User: The target is an SMI1 / KNR4 family protein from Neisseriaceae: MLDNLYPDVVLLAGGGQTPSCPVPPISPAPPPDYRALLRHPDDFEFSVNGCCVRIWNAAGCLGSVDNQHFGGFHAIKRHLPQALAMGDDGGGGLFLHMAGAAGKGLYYCRAADLDAAEAVKIADSLRGLLAEGQGRAQLAAL

The starting antibody Fv, numbered sequentially along each chain, is: VH: QVQLTESGPGLVAPSQSLSITCTVSGFSLTNDDVHWVRQPPGKGLEWLVVIESDGRTSYNSALKSRLSISKDNSKSQVFLKMNSLQTDDTAMYYCARDDSLDYWGQGTTLTVSS VL: DIELTQSPATLSVTPGDSVSLSCRASQSIDYYLHWYQQKSHESPRLLIKYALQLESGIPSRFSGSGSGTDFTLSINSVETEDFGMYFCQQEDIETHTFGGGTKLEIK

Predicted structure:
Amino acid sequence: MLDNLYPDVVLLAGGGQTPSCPVPPISPAPPPDYRALLRHPDDFEFSVNGCCVRIWNAAGCLGSVDNQHFGGFHAIKRHLPQALAMGDDGGGGLFLHMAGAAGKGLYYCRAADLDAAEAVKIADSLRGLLAEGQGRAQLAAL
Amino acid sequence: QVQLTESGPGLVAPSQSLSITCTVSGFSLTNDDVHWVRQPPGKGLEWLVVIESDGRTSYNSALKSRLSISKDNSKSQVFLKMNSLQTDDTAMYYCARDDSLDYWGQGTTLTVSS
Amino acid sequence: DIELTQSPATLSVTPGDSVSLSCRASQSIDYYLHWYQQKSHESPRLLIKYALQLESGIPSRFSGSGSGTDFTLSINSVETEDFGMYFCQQEDIETHTFGGGTKLEIK
């Protein structure tokens, strides 16, 4: 995935260290392409056709699922318990791995409006977004 | 209620091809992965291939040259093909759902014999 | 490819005994290992997913432990219905592998 980024994707941060971190138990289970990134100690920051896409490390991902009593991440687990929040756009939007109206895939939802009916599928997977050119129209419309 | 059902030819001659179908119900092929697994008589389980919800596939490397998988999401069917059958391809063939293989079909027996 | 080694190959026990079955991976697979039971003439049944998580409907006498390369399935107080084959399976990234299995049989 990282070796074959789509031409409009720029890696801005992350991936500077050898991926050697054990992936902790995460529920719901992260998809394989995200698991590969979770073995890195740092967040990843991408520009995807000029849009900010930040993909969280294991600590950030766990903060979104394990701790129902802290901050905004509690709302994710409470309102979307079957989704795995895995990133954000730096502007109040969340990237989620979930099954929704358009099938299983990578969804976008505003943190202020955590509702499966409001979630928009932007790609079939993180690989679809970063390596295969998916989701450009959806990201542009945000 | 989740169900998977395999159907196949039962008996095939060596050098010919296998085609088997997994028909699913209780879930959508756009939401879940489907795997094929085989078991020779009296032996263990061998993973063959997966087709993911988005249509991506991964194959057992030892068998990749002989296998292909496809699906029809609207018909809830997954299709396995295996070419150049030999007698040691004789096995029970299962389809199973999800990467955790949480639901299995009953299996279909393939015998490869002259 | 990742290899899984199950031991012992056969385990003969009396109902009421507690047992542990081992699965060892050739490289770290974190928690991405599942355990299955297969009784004679039946399809496999998922017992434990992601090394630790008991599947819904599976009796609480079954438990899983371990991570990385060393994994254990434990059965507390074996019942007569528990005899059969047990397989581990890894799902790291793009490949899947089964172990060779452990036969749990009555002594």

All structures and binding outcomes here are model predictions, not measurements.

Light E91, in CDR-L3, makes a salt bridge and a backbone hydrogen bond with target R35. Any predicted binding penalty from E91->S?

Advisor: None; it's a predicted bonus, and this mutant becomes the running best. Serine keeps the backbone bond, while heavy D99 picks up a salt bridge to R35 and heavy N31 gains a backbone bond to target K104. The smaller side chain may let R35 reach another acidic partner.

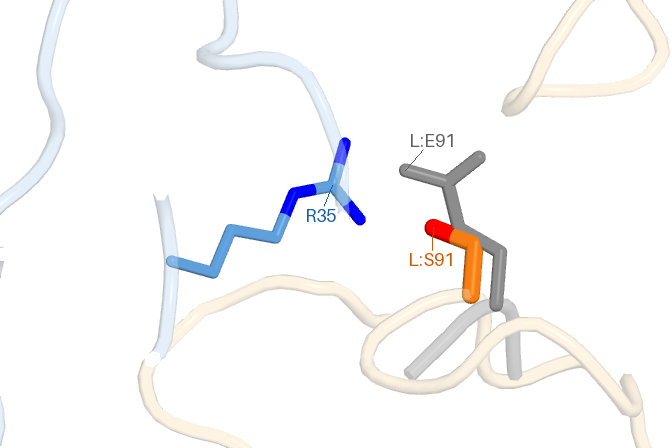
Light E91->S beside target R35, with the old side chain gray, the new one orange and the target blue. In every panel, a dashed line is a polar contact in that particular model; the text follows the consensus of the predictions, so the two can differ.

User: In CDR-L1, light Y31 lies against target V23, P24 and P25 and hydrogen-bonds to the I26 backbone, while light Y32 touches target P30 and R35. Is the binder predicted to be worse after Y31->W + Y32->F than the running best?

Advisor: No, it's predicted to bind better, so both substitutions stay. W31 hydrogen-bonds to the target backbone at V23 and P24 and extends its packing to I26, A29 and P30. F32 adds target V23. Light D92 gains a salt bridge and a backbone bond to R35, though the heavy D99 and N31 gains disappear. Broader nonpolar contact probably suits this proline-rich loop, but this mutant alone can't apportion the credit.

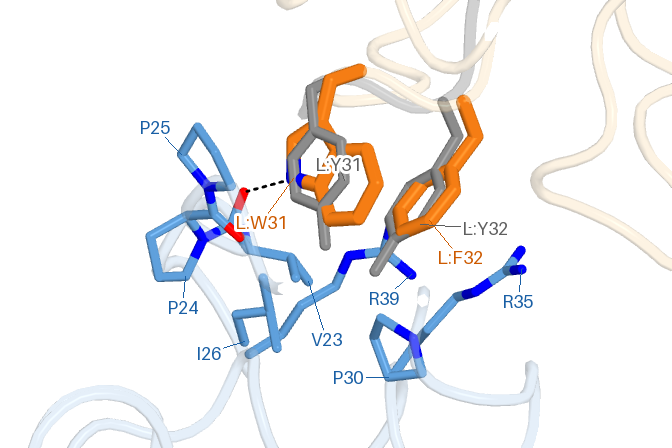
Light Y31->W + Y32->F with target V23 to I26, P30, R35 and R39.

User: Light Y50, in CDR-L2, rests on target A29. Do the predictions make Y50->G a better or a worse binder?

Advisor: A far worse one, with no reliable docked position. Glycine removes the whole ring and loosens the backbone, so the tyrosine may support more than its modest contact suggests.

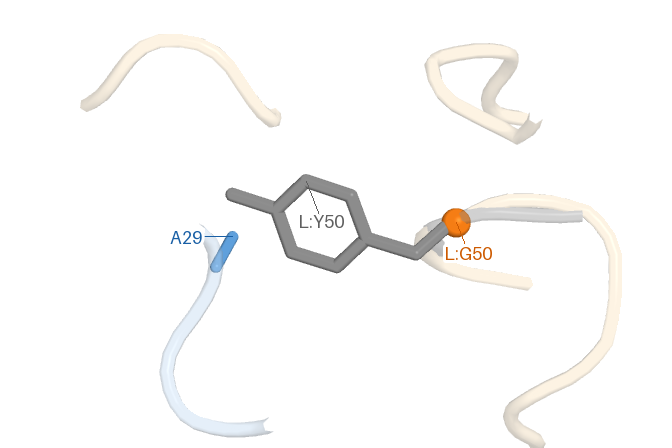
Light Y50->G near target A29, with the mutant laid onto the earlier pose.

User: Heavy R56, in CDR-H2, pairs with target E132 but sits near the like-charged R127. Light D30 touches target P22 and V23, hydrogen-bonds to the V23 backbone and forms a salt bridge with R39. Would heavy R56->G + light D30->Y hurt how the binder sticks?

Advisor: Yes, it's predicted to hurt badly, and no trustworthy pose emerges. Both side chains behind those salt bridges are gone, and either loss could be responsible.

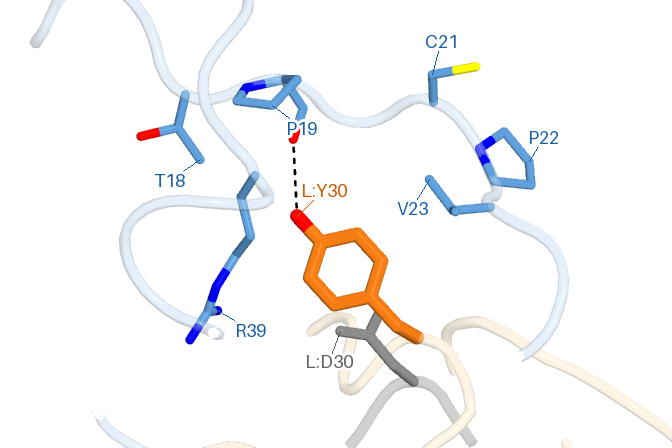
Light D30->Y with target T18, P19, C21, P22, V23 and R39.

User: Heavy D99, in CDR-H3, now only grazes target R35. Does the D99->E mutant show enhanced predicted affinity over the running best?

Advisor: Yes, enhanced, making it the new running best. E99 forms a salt bridge with R35, probably because the extra methylene brings the same negative charge within reach.

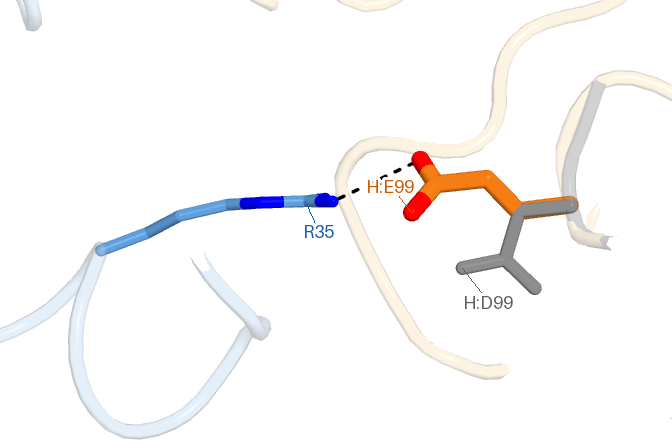
Heavy D99->E beside target R35.

User: Neighboring heavy S100 has no consistent contact with the target. Any predicted penalty from S100->T?

Advisor: Yes, a predicted penalty, so serine stays. Threonine makes no consistent contact either, leaving the drop unexplained by the interface.

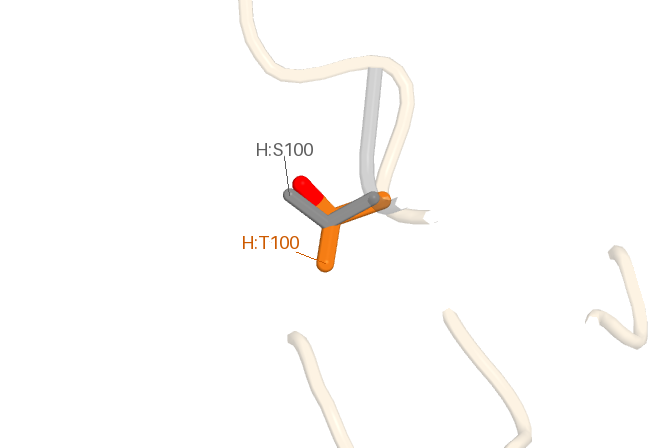
Heavy S100->T, with no target residue close enough to draw.

User: Heavy E99 holds its salt bridge to target R35. Is the binder expected to be worse after E99->Y than the running best?

Advisor: Yes, it's expected to bind far worse, and its placement becomes uncertain. Tyrosine is bulky and neutral, so length without the negative charge apparently doesn't serve here.

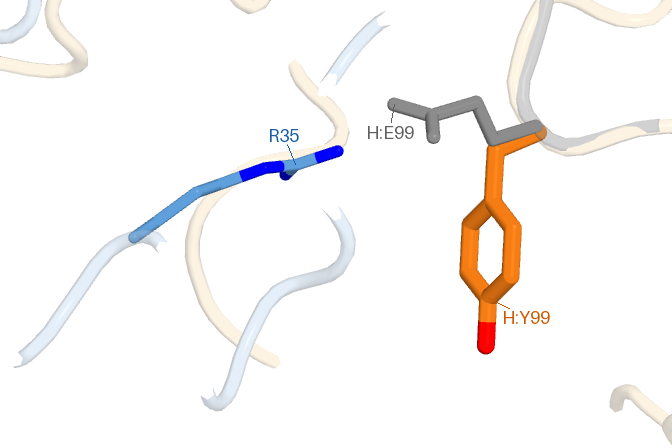
Heavy E99->Y near target R35, with the mutant laid onto the earlier pose.

User: Back to heavy R56, paired with target E132 and close to R127. Can you assess whether R56->P makes a better or a worse binder?

Advisor: A much worse binder, by prediction. Proline has no lasting contact with the target. Losing the salt bridge probably outweighs any relief from repulsion by R127, and proline may also distort the loop.

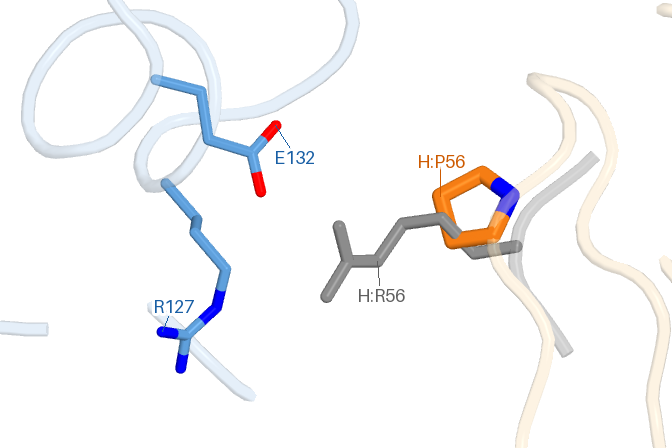
Heavy R56->P with target R127 and E132.

User: Light D30 engages target P22, V23 and R39, and light F32 lies against target V23, P30 and R35. Would D30->Y + F32->Q hurt binding?

Advisor: Yes, it's predicted to hurt severely, leaving no dependable pose. The pair removes a charge partner for R39 and replaces a nonpolar ring with a polar amide. Their separate effects can't be told apart here.

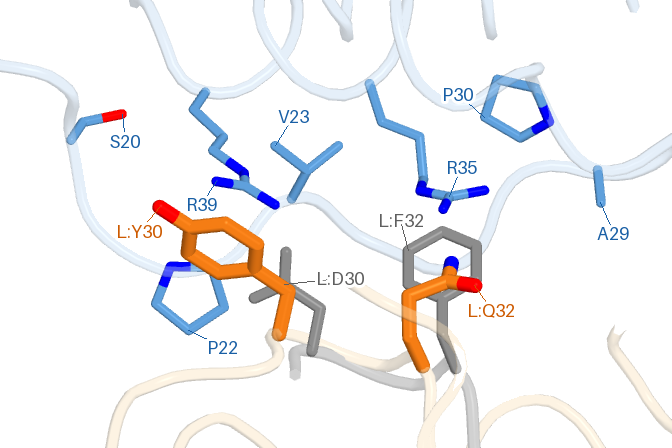
Light D30->Y + F32->Q with target S20, P22, V23, A29, P30, R35 and R39.

User: Heavy D54, in CDR-H2, touches target D124 despite their shared charge, and light F32 meets target V23, P30 and R35. Does heavy D54->R + light F32->W show enhanced predicted affinity?

Advisor: No, sharply diminished. R54 touches target D124 and hydrogen-bonds to S125, but approaches the positive R127. W32 trades target V23 for A29, light W31 also loses V23, and light D92 loses its backbone bond to R35. New repulsion, crowding in CDR-L1 or both could be to blame.

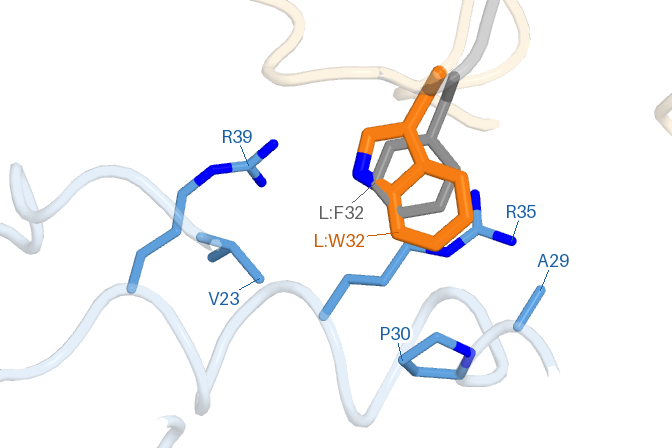
Light F32->W with target V23, A29, P30, R35 and R39.

User: Taking light F32 alone, with those same three contacts, is there any predicted penalty from F32->V?

Advisor: Yes, a large one. Valine reaches only target R35, and light W31 again loses target V23. Being nonpolar seems insufficient; the ring probably fills this space and positions its neighbor.

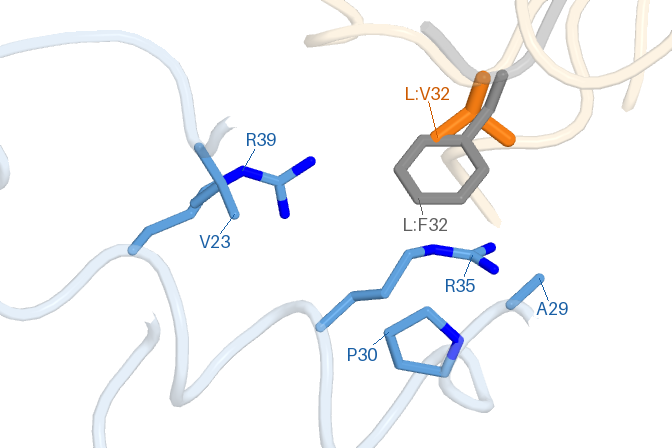
Light F32->V with target V23, A29, P30, R35 and R39.

User: Light D30 touches target P22 and V23, bonds to the V23 backbone and pairs with R39. Is the binder predicted to be worse after D30->V than the running best?

Advisor: Yes, far worse, with no convincing pose. Valine's side chain offers neither a salt bridge nor a hydrogen bond. Together with the D30->Y mutants, this suggests the carboxylate matters.

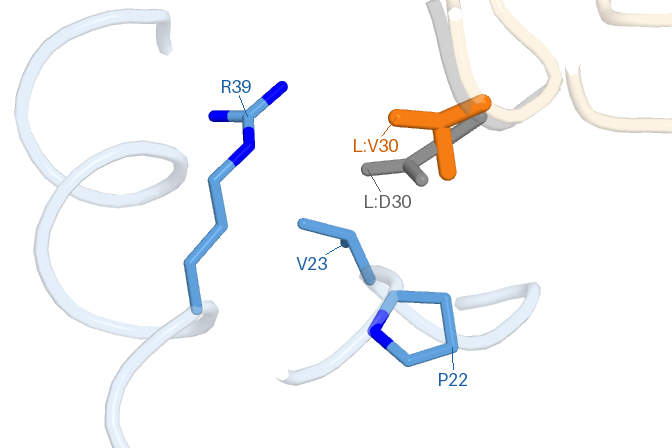
Light D30->V with target P22, V23 and R39.

User: Heavy E99 pairs with target R35, and light W31 covers target V23 to I26, A29 and P30, with two bonds to the backbone. Does heavy E99->Y + light W31->Y make a better or a worse binder?

Advisor: A far worse one in the model. The pose shifts, neither tyrosine keeps a stable contact, and light D92 loses its backbone bond to R35. E99->Y is heavily penalized by itself, so it could account for much of this.

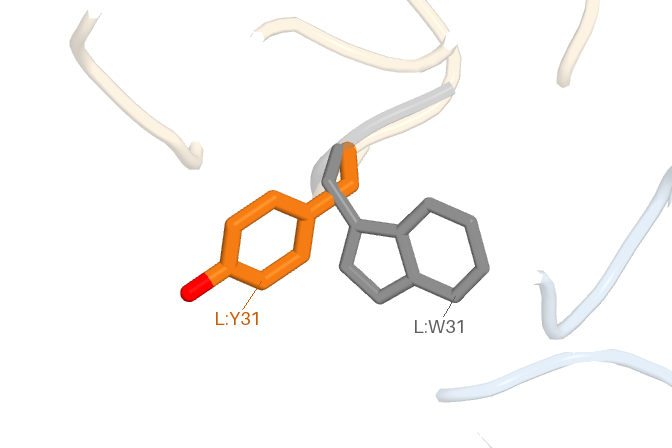
Light W31->Y, with the old binder laid onto the new pose and no target residue close enough to draw.

User: Would light W31->Y alone, at that same loop contact, hurt how the binder sticks?

Advisor: Yes, it's predicted to hurt. Tyrosine touches target V23, P24 and P25 and bonds to the I26 backbone, but misses A29 and P30 and both of tryptophan's hydrogen bonds. This isolates a benefit from tryptophan, probably from its wider ring and indole NH.

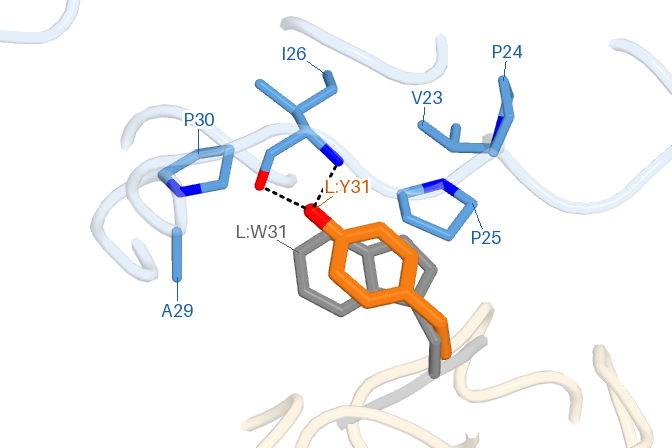
Light W31->Y with target V23 to I26, A29 and P30.

User: Which design is best overall, and what does this target want?

Advisor: The best carries light E91->S + Y31->W + Y32->F with heavy D99->E. It is predicted to bind far better than the start, with a confidently modelled interface: VH: QVQLTESGPGLVAPSQSLSITCTVSGFSLTNDDVHWVRQPPGKGLEWLVVIESDGRTSYNSALKSRLSISKDNSKSQVFLKMNSLQTDDTAMYYCARDESLDYWGQGTTLTVSS VL: DIELTQSPATLSVTPGDSVSLSCRASQSIDWFLHWYQQKSHESPRLLIKYALQLESGIPSRFSGSGSGTDFTLSINSVETEDFGMYFCQQSDIETHTFGGGTKLEIK

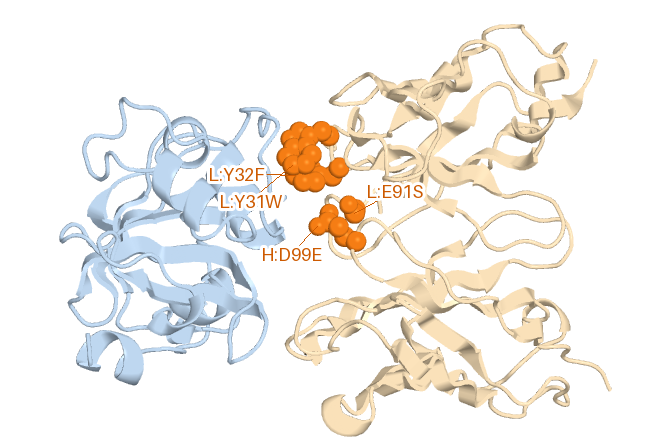
The final complex, target pale blue and binder pale orange, with side chains changed from the start as orange spheres.

The predictions favor aromatic cover for the target's proline-rich loop: tryptophan at light 31, phenylalanine at light 32 and tyrosine at light 50. They also favor well-placed acids facing its arginines, with heavy E99 and light D92 at R35, and light D30 and D92 at R39. Small serine suits light 91, heavy R56 supplies a partner for target E132, and heavy T30 bonds backbone to backbone with target K104.

They disfavor neutral replacements at light 30 or heavy 99, smaller side chains at light 31, 32 or 50, proline at heavy 56 and threonine at heavy 100.